The target is an archaeal 8-oxo-dGTP diphosphatase, or possibly one domain of it.

Target sequence: MNFGSFIKSYPEKYLGKLFSKIFWPPPTVAVLAHGENDDVLALELDGSYRLPGGFMDEDEDLKEAARREVKEETGFEVEITQLLDVEQNGSGGPEIFFEAEVVRGDKDGSWEGKPEFIDKEEIKEKVWELKHSHIHEYLFPDD

Starting nanobody, numbered sequentially along the chain: DVQLQASGGGSVQAGGSLRLSCVASQNVSTFFVMGWYRQVPGSQRERVALIVYDKIVYAGSVEGRFTISRDNAKNSIYLQMNNLKPEDSAVYYCRALRGGDYWGQGTQVTVSS

The predicted pose of the binder on its target:
């Protein structure tokens, strides 16, 4: 007896749109933060890189979430300098990209994960998580 | 399929005001993101103001001078632009994001000194 045939196939091409209307994915933030030498603060895991960031809390504004996520993940404090853009994240919700400057941090005590500053010229040579594979466009808009 | 139509551009003296409108073919409350972008010829398009769910974000260059708003009953978003400067001159585009990425036709804003 095959119970998998109970699944109705009615307009499967529309299921994605229906899913989007029923589920409202939470927004995320991502921060392109520059260090003193205009290098880029990133998080490395298993040879792959991403920008610091994550989900925003209900009672935060987007810039508060951005500053909090950078501090929590890297130990660095940042000043948000501009809004870069908005893309869809992997869950289908919005991801808001900010640019920032690192203003202080405790390299010896508060680091979590593998924070790394990457020379701006080396950005294209790194392997980036898919959701952040486009960030070179923000750094080199004329390329 | 979503259609967006921007309007309200024009010419104004520095220090003046304009209000842009963007009418959507679908209910504007159904988008994750709606907002305004602008572009000067030869430059990249830059974001001006966004509504992300119920949160509002402005570019630093317009904060305090521009106000974005949404009117669900009229399927519209607006950009109120006060204290306009020559560097605000651009083609302004509205954008909506939900599963797809939709852009309106531009409306020209020209601010003369």
């Amino acid at each position: 007896m095959n119970f998998g045939s109970f699944i109705k196939s009615y307009p499967e091409k529309y299921l994605g749109k229906l899913f989007s209307k029923i589920f409202w994915p939470p927004p995320t933030v991502a921060v392109l933060a520059h260090g003193e030498n205009d290098d880029v603060l990133a998080l490395e895991l298993d040879g792959s890189y991403r920008l610091p960031g994550g989900f925003m809390d209900e009672d935060e504004d987007l810039k508060e979430a951005a500053r909090r996520e950078v501090k929590e993940e890297t130990g660095f404090e940042v000043e948000i300098t501009q809004l870069l853009d908005v893309e869809q994240n992997g869950s289908g919700g919005p991801e808001i990209f900010f640019e920032a400057e690192v203003v202080r941090g405790d390299k010896d005590g508060s680091w979590e994960g593998k924070p790394e500053f990457i020379d701006k010229e080396e950005i294209k040579e790194k392997v980036w998580e898919l959701k952040h594979s486009h960030i070179h466009e923000y750094l080199f808009p004329d390329d | 399929d979503v259609q967006l139509q921007a309007s309200g551009g024009g010419s104004v003296q520095a220090g003046g005001s304009l209000r842009l409108s963007c009418v959507a073919s679908q209910n504007v409350s159904t988008f994750f993101v709606m907002g305004w972008y602008r572009q000067v010829p030869g430059s990249q398009r830059e974001r001006v103001a966004l509504i992300v769910y119920d949160k509002i974000v402005y570019a630093g260059s317009v904060e305090g001078r521009f106000t974005i708003s949404r009117d669900n009953a009229k399927n519209s978003i607006y950009l109120q632009m006060n204290n306009l400067k020559p560097e605000d001159s651009a083609v302004y585009y509205c954008r909506a994001l939900r599963g797809g990425d939709y852009w309106g036709q531009g409306t020209q804003v020209t601010v003369s000194s």

All structures and binding outcomes here are computational predictions, and none has been measured.

## Variant 1: R95G

Problem: The binder's Arg95, in CDR3, forms a salt bridge with target Asp85 and a hydrogen bond to the Val86 backbone. Is R95G predicted to bind more strongly or more weakly than the incumbent, the best design so far?

Solution: More weakly, so the starting design stays. The variant has no reliable pose to inspect, but glycine can supply neither side-chain interaction, which probably explains the decline.

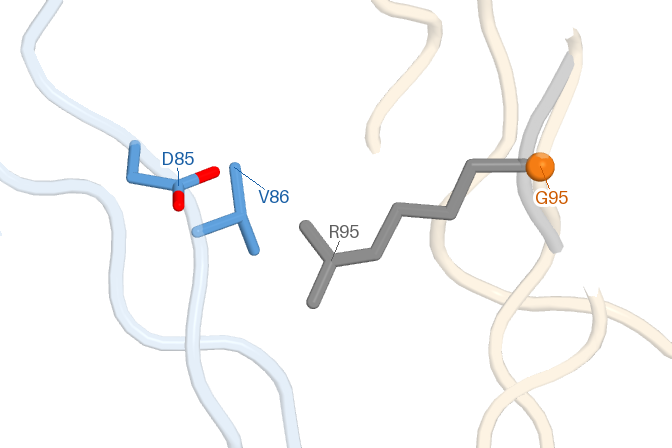
R95G laid onto the earlier pose near target Asp85 and Val86, with the old side chain gray, the new residue orange and target residues blue. Throughout, dashed lines are the polar contacts of just the one model drawn; some don't hold up in repeat predictions, and the text doesn't count them.

## Variant 2: R95N

Problem: R95N puts a neutral amide in place of the same arginine that engages target Asp85 and Val86. How does its predicted binding stack up against the incumbent's?

Solution: Far behind, and it is set aside. Its pose is also uncertain. Asparagine can donate hydrogen bonds, so the failure of both replacements suggests that arginine's reach and charge matter here.

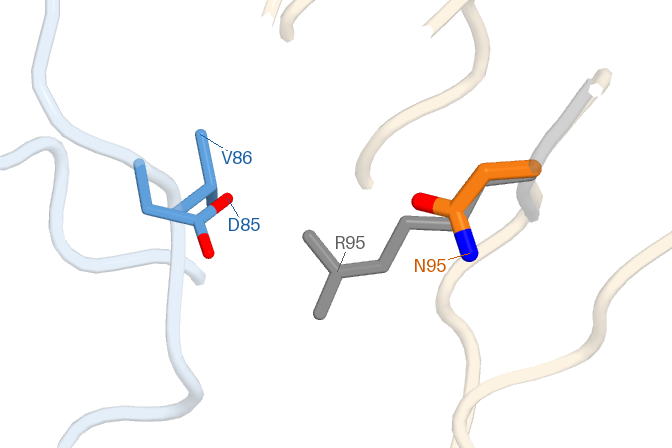
R95N laid onto the earlier pose, with target Asp85 and Val86.

## Variant 3: K55I

Problem: The binder's Lys55, in CDR2, rests against target Met56 and Leu62. Would dropping K55I from the panel mean missing a better predicted binder?

Solution: Yes, it is predicted to bind better and becomes the incumbent. Ile55 keeps Leu62 but leaves Met56, and the pose shifts. Binder Gln44 gains target Glu137 and Leu97 gains Pro94, while Arg47 and Leu50 lose their packing on Leu83, and Val52 on Leu62. A nonpolar side chain plausibly suits the helical Leu62 better than a charged one, though the rearrangement blurs the cause.

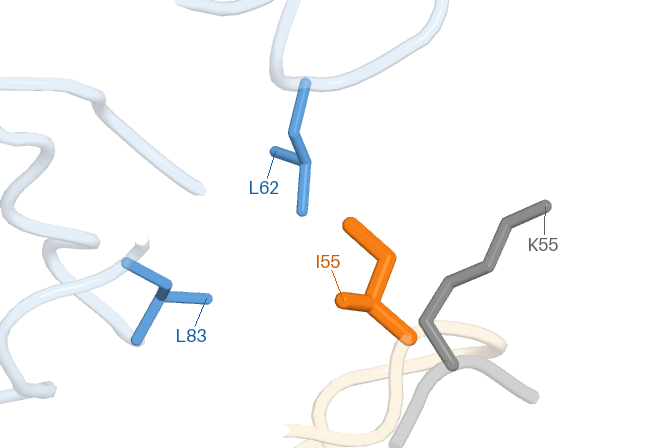
K55I with target Leu62 and Leu83, the old binder laid onto the new pose.

## Variant 4: V33Y

Problem: The binder's Val33, in CDR1, sits against Val86 on a target strand. Would V33Y be expected to disrupt binding?

Solution: Yes, predicted binding falls sharply, and Val33 stays. No dependable pose emerges. A likely reason is that a spot suited to valine has no room for a tyrosine ring.

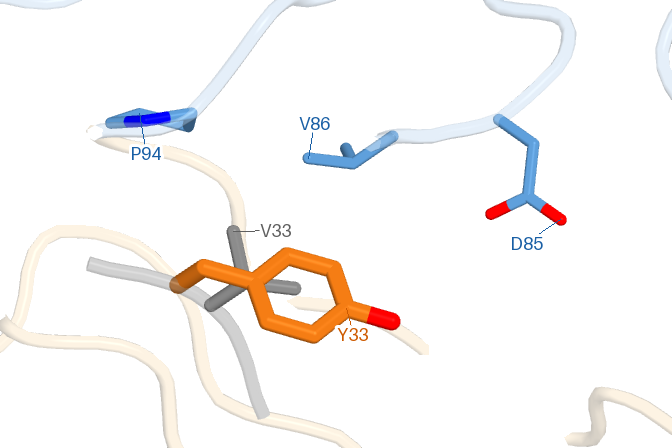
V33Y with target Asp85, Val86 and Pro94.

## Variant 5: L50Y

Problem: The binder's Leu50, in CDR2, now only grazes target Leu83, Asp85 and Val86. Is L50Y a poorer predicted binder than the incumbent?

Solution: Yes, much poorer, so Leu50 stays. Tyr50 does press against Leu83 and Val86, and binder Arg47 gains contact with Asp85, but the pose moves. The ring may win its contacts at the expense of the overall fit.

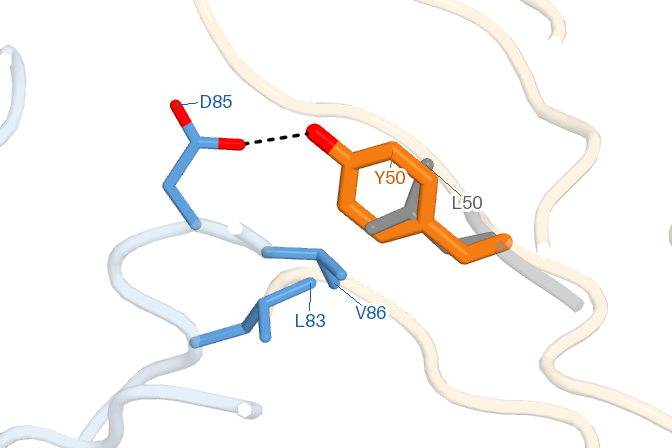
L50Y with target Leu83, Asp85 and Val86, the old binder laid onto the new pose.

## Variant 6: L97I

Problem: The binder's Leu97, in CDR3, lies against target Gln88 and Pro94. Does L97I undermine the incumbent's predicted binding?

Solution: Yes, it does, and Leu97 is retained. Ile97 merely brushes Val86 and Gln88 and loses Pro94, although binder Leu50 settles onto Val86. Isoleucine branches closer to the backbone, which probably keeps it from filling the space as leucine does.

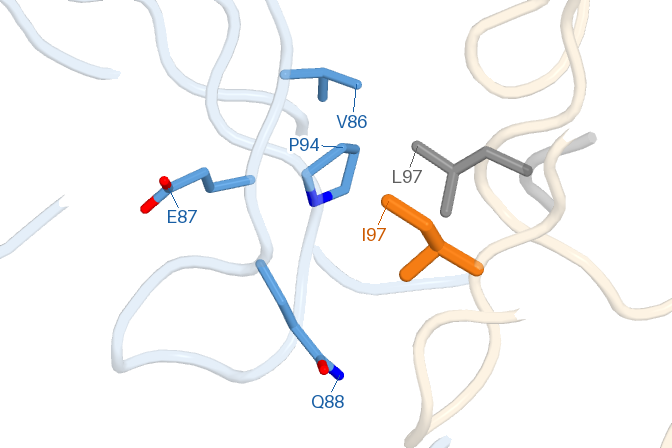
L97I with target Val86, Glu87, Gln88 and Pro94.

## Variant 7: L50H

Problem: L50H places a polar ring where the binder's Leu50 skims target Leu83, Asp85 and Val86. Which better describes it in the predictions, stronger than the incumbent or weaker?

Solution: Much weaker, and it is not kept. His50 makes only faint contact with Asp85, and binder Leu97 loses its packing on Gln88. Together with L50Y, this suggests that rigid rings with polar groups fit here less well than a flexible aliphatic chain.

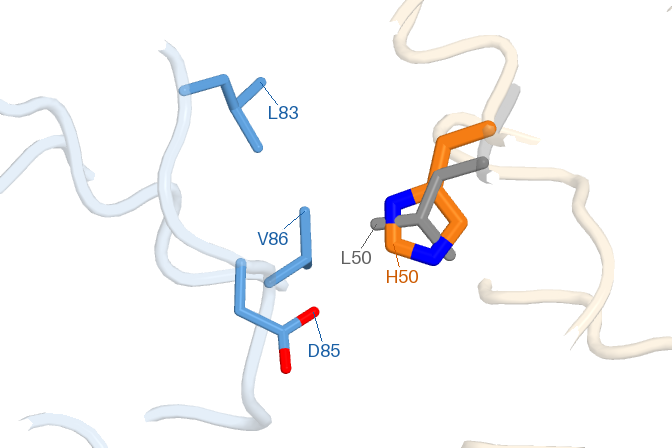
L50H with target Leu83, Asp85 and Val86.

## Variant 8: V57A

Problem: The binder's Val57, in CDR2, contacts target Leu83 in the current pose. Where does V57A stand against the incumbent on predicted binding?

Solution: Ahead of it, making K55I/V57A the incumbent. Ala57 still touches Leu83, while binder Ile55 adds target Lys63 and Phe98, and binder Arg98 gains Trp24. The smaller side chain seems to let its neighbor Ile55 settle closer to the target.

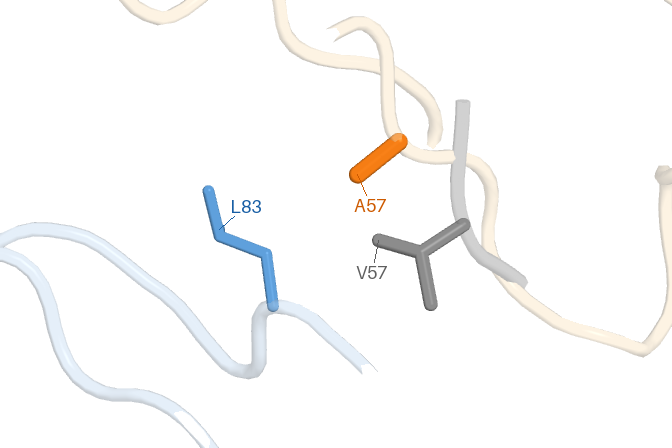
V57A with target Leu83.

## Variant 9: T30S

Problem: The binder's Thr30, in CDR1, has only a glancing contact with target Trp24. Would leaving out T30S mean overlooking a better predicted binder?

Solution: No, it is predicted to bind about the same, and Thr30 stays. Ser30 has no consistent contact with the target, so threonine's methyl group appears to contribute little.

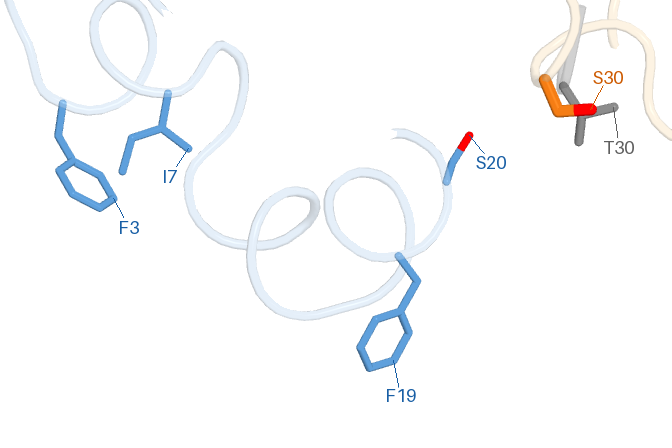
T30S with target Phe3, Ile7, Phe19 and Ser20.

## Variant 10: F31R

Problem: The binder's Phe31, in CDR1, makes no lasting contact with the target. Would F31R disrupt predicted binding?

Solution: No, modelled binding looks undisturbed, and the incumbent stands. Arg31 reaches target Trp24 and binder Leu50 gains Asp85, but binder Phe32 loses Trp24 and Val52 loses Val86. The gains and losses may simply cancel.

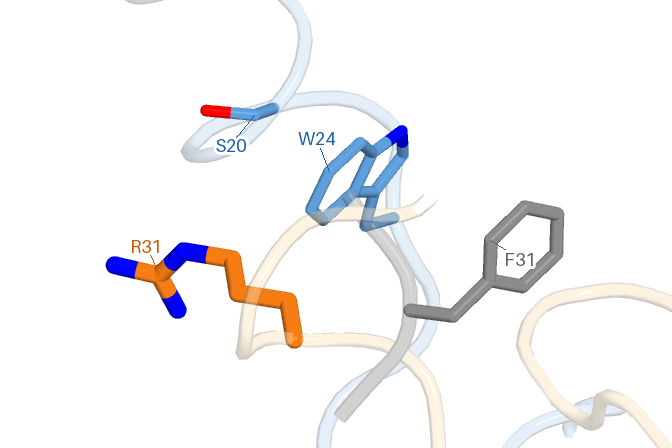
F31R with target Ser20 and Trp24, the old binder laid onto the new pose.

## Variant 11: L97T

Problem: L97T puts a small polar side chain where the binder's Leu97 meets target Gln88 and Pro94. Is it expected to bind more poorly than the incumbent?

Solution: Yes, far more poorly, so Leu97 remains. Thr97 only skims Gln88, the pose shifts, and binder Ile55 loses contact with target Leu83. Threonine branches early like isoleucine and offers less nonpolar surface, which could explain the larger decline.

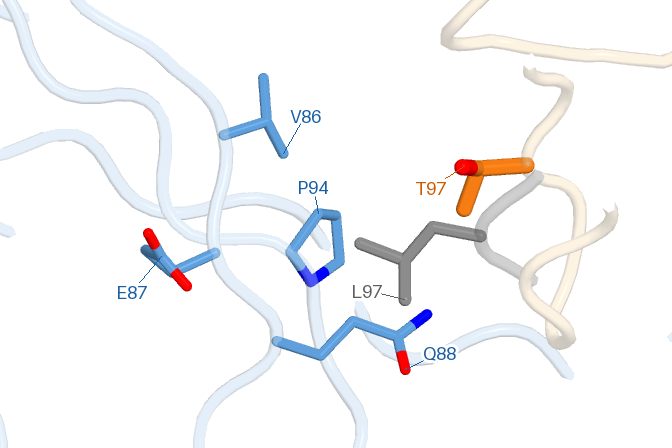
L97T with target Val86, Glu87, Gln88 and Pro94.

## Variant 12: Y53F

Problem: The binder's Tyr53, in CDR2, nestles against target Trp24 and Pro27, both in a loop, and Leu62. Does Y53F undermine the incumbent's predicted binding?

Solution: No, it keeps pace, though Tyr53 is retained. Phe53 holds Pro27 and Leu62 but loses Trp24, and binder Val52 loses Val86. The ring seems to matter more than the hydroxyl.

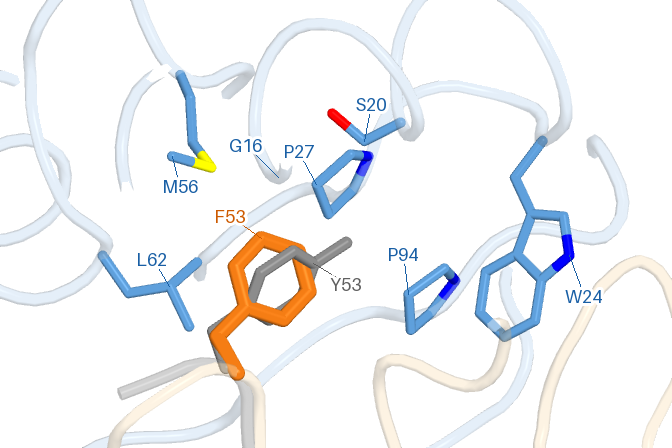
Y53F with target residues including Trp24, Pro27, Leu62 and Pro94.

## Variant 13: A57L

Problem: The binder's Ala57 touches target Leu83. Is A57L better described as a stronger predicted binder than the incumbent, or a weaker one?

Solution: A far weaker one, so Ala57 stays. Leu57 still meets Leu83, but the pose changes. Binder Val52 trades Leu83 and Val86 for Pro94, Tyr53 trades Leu62 for a hydrogen bond to the Pro25 backbone, and Phe32 gains Gly93. With alanine ahead of both valine and leucine, bulk here probably pushes CDR2 out of its preferred seat.

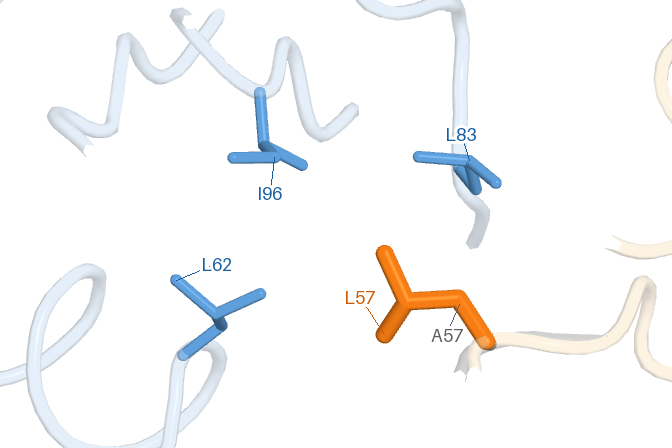
A57L with target Leu62, Leu83 and Ile96, the old binder laid onto the new pose.

## Variant 14: F32N

Problem: The binder's Phe32, in CDR1, leans on target Trp24. How does F32N compare with the incumbent on predicted binding?

Solution: It comes out ahead, and K55I/V57A/F32N becomes the incumbent. Asn32 makes no persistent contact with the target, and no new contacts appear elsewhere, so the contacts do not explain the gain. Aromatic packing on Trp24 from this position appears dispensable.

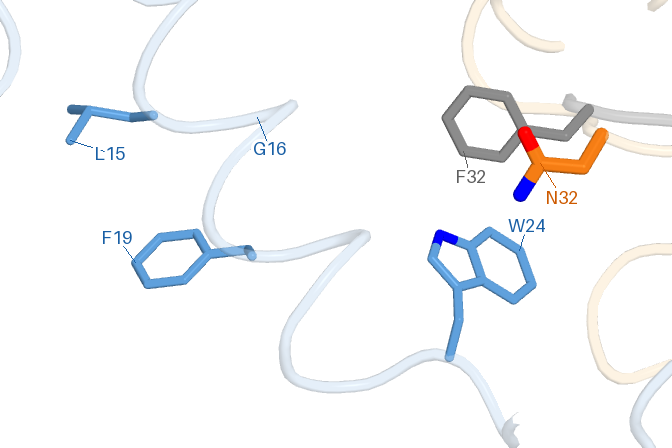
F32N with target Leu15, Gly16, Phe19 and Trp24.

## Variant 15: G100N

Problem: The binder's Gly100, in CDR3, lightly touches target Gln88 and Gly92. Would dropping G100N mean missing a better predicted binder?

Solution: No, predicted binding is about the same, and Gly100 stays. Asn100 just brushes Gln88. Binder Arg47 gains target Tyr138, Tyr53 gains Pro94, and Arg95 regains the Asp85 salt bridge that the incumbent lacks, while Arg98 loses Trp24. These exchanges apparently bring no net benefit.

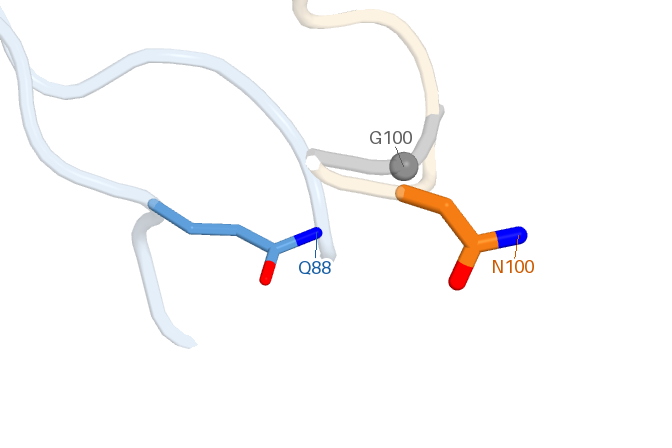
G100N with target Gln88.

## Variant 16: M34L

Problem: The binder's Met34, in CDR1, has no regular contact with the target. Would M34L be predicted to disrupt binding?

Solution: No, computed binding is essentially unchanged, and Met34 stays. Leu34 does not engage the target either. This position usually faces a nanobody's core, where a similar hydrophobic residue is probably easy to accommodate.

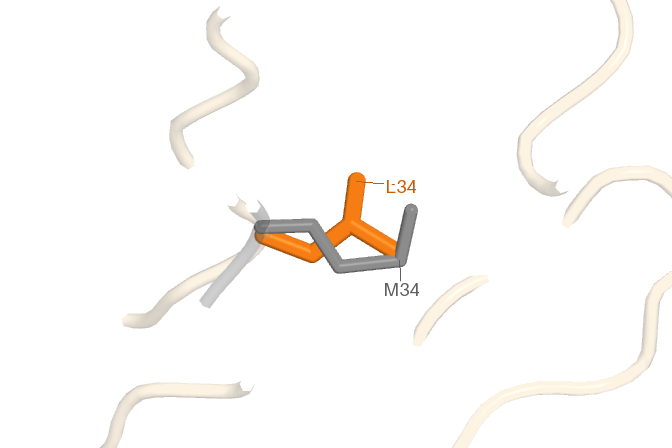
M34L, with no target residue close enough to be drawn.

## Variant 17: R98F

Problem: The binder's Arg98, in CDR3, lies against target Trp24. Is R98F a poorer predicted binder than the incumbent?

Solution: No, a roughly equivalent one, and Arg98 is kept. Phe98 of the binder finds no stable contact with the target, suggesting that neither the charge nor the Trp24 contact adds much.

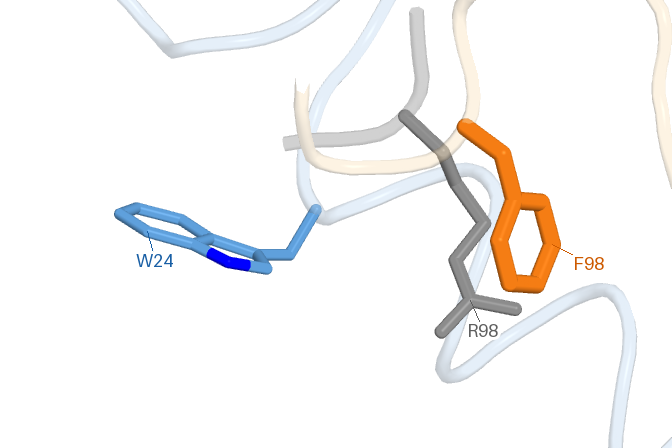
R98F with target Trp24.

## Variant 18: R98P

Problem: R98P constrains the CDR3 backbone where the binder's Arg98 meets target Trp24. Does it undercut the incumbent's predicted binding?

Solution: No, it holds level, and the incumbent is unchanged. Pro98 loses Trp24 and only grazes target Gly92. Since arginine, phenylalanine and proline fare alike, this position seems permissive.

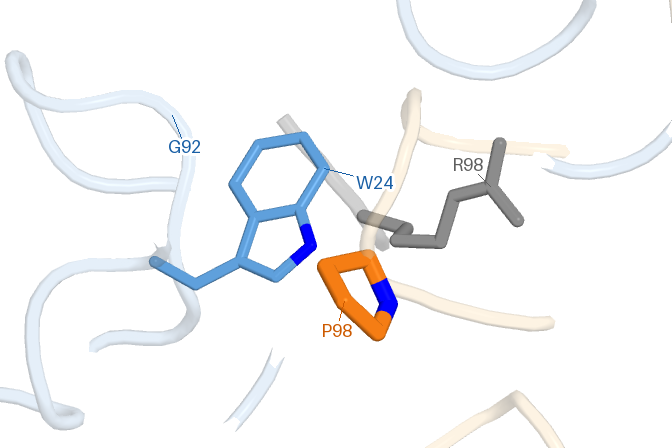
R98P with target Trp24 and Gly92.

## What the predictions favor

The best design overall is F32N/K55I/V57A. It is predicted to bind far better than the start, though its modelled interface carries only moderate confidence.

Final sequence: DVQLQASGGGSVQAGGSLRLSCVASQNVSTFNVMGWYRQVPGSQRERVALIVYDIIAYAGSVEGRFTISRDNAKNSIYLQMNNLKPEDSAVYYCRALRGGDYWGQGTQVTVSS

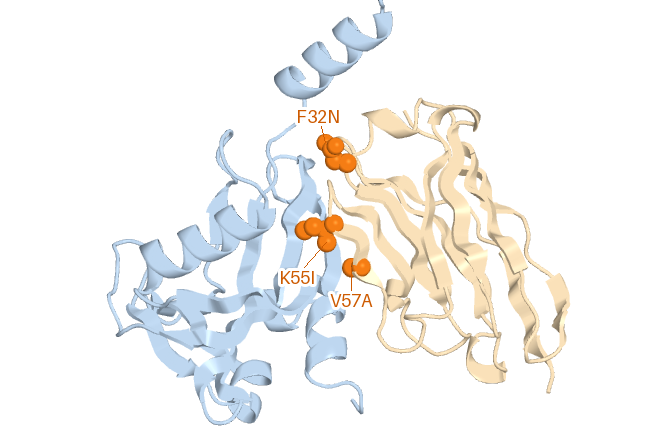
The final complex, with the target pale blue, the binder pale orange and the side chains that differ from the start as orange spheres.

The predictions favor a binder that hydrogen bonds along the target strand from Leu83 to Gln88. Binder Arg47 bonds to the Leu84 backbone, Tyr37 to Asp85, Arg95 to the Val86 backbone, and the Gly99 backbone to Gln88. Of these, only position 95 is tested, and it prefers arginine to glycine or asparagine, although the final model lacks its salt bridge.

Around these bonds, the models favor closely fitted nonpolar side chains. Binder Val33 covers target Val86 and Pro94, Leu97 covers Gln88 and Pro94, and Val52 covers Leu83, Val86 and Ile96. Isoleucine at binder position 55 spans target Leu62, Lys63, Leu83 and Phe98, apparently helped by a small alanine at 57. Either tyrosine or phenylalanine at 53 serves against Pro27 and Leu62.

Contact with target Trp24 looks optional. Binder position 32 does better with asparagine than phenylalanine, and positions 30, 31, 34, 98 and 100 tolerate the mutations tried. The predictions argue against tyrosine at 33, tyrosine or histidine at 50, bulk at 57, and isoleucine or threonine at 97.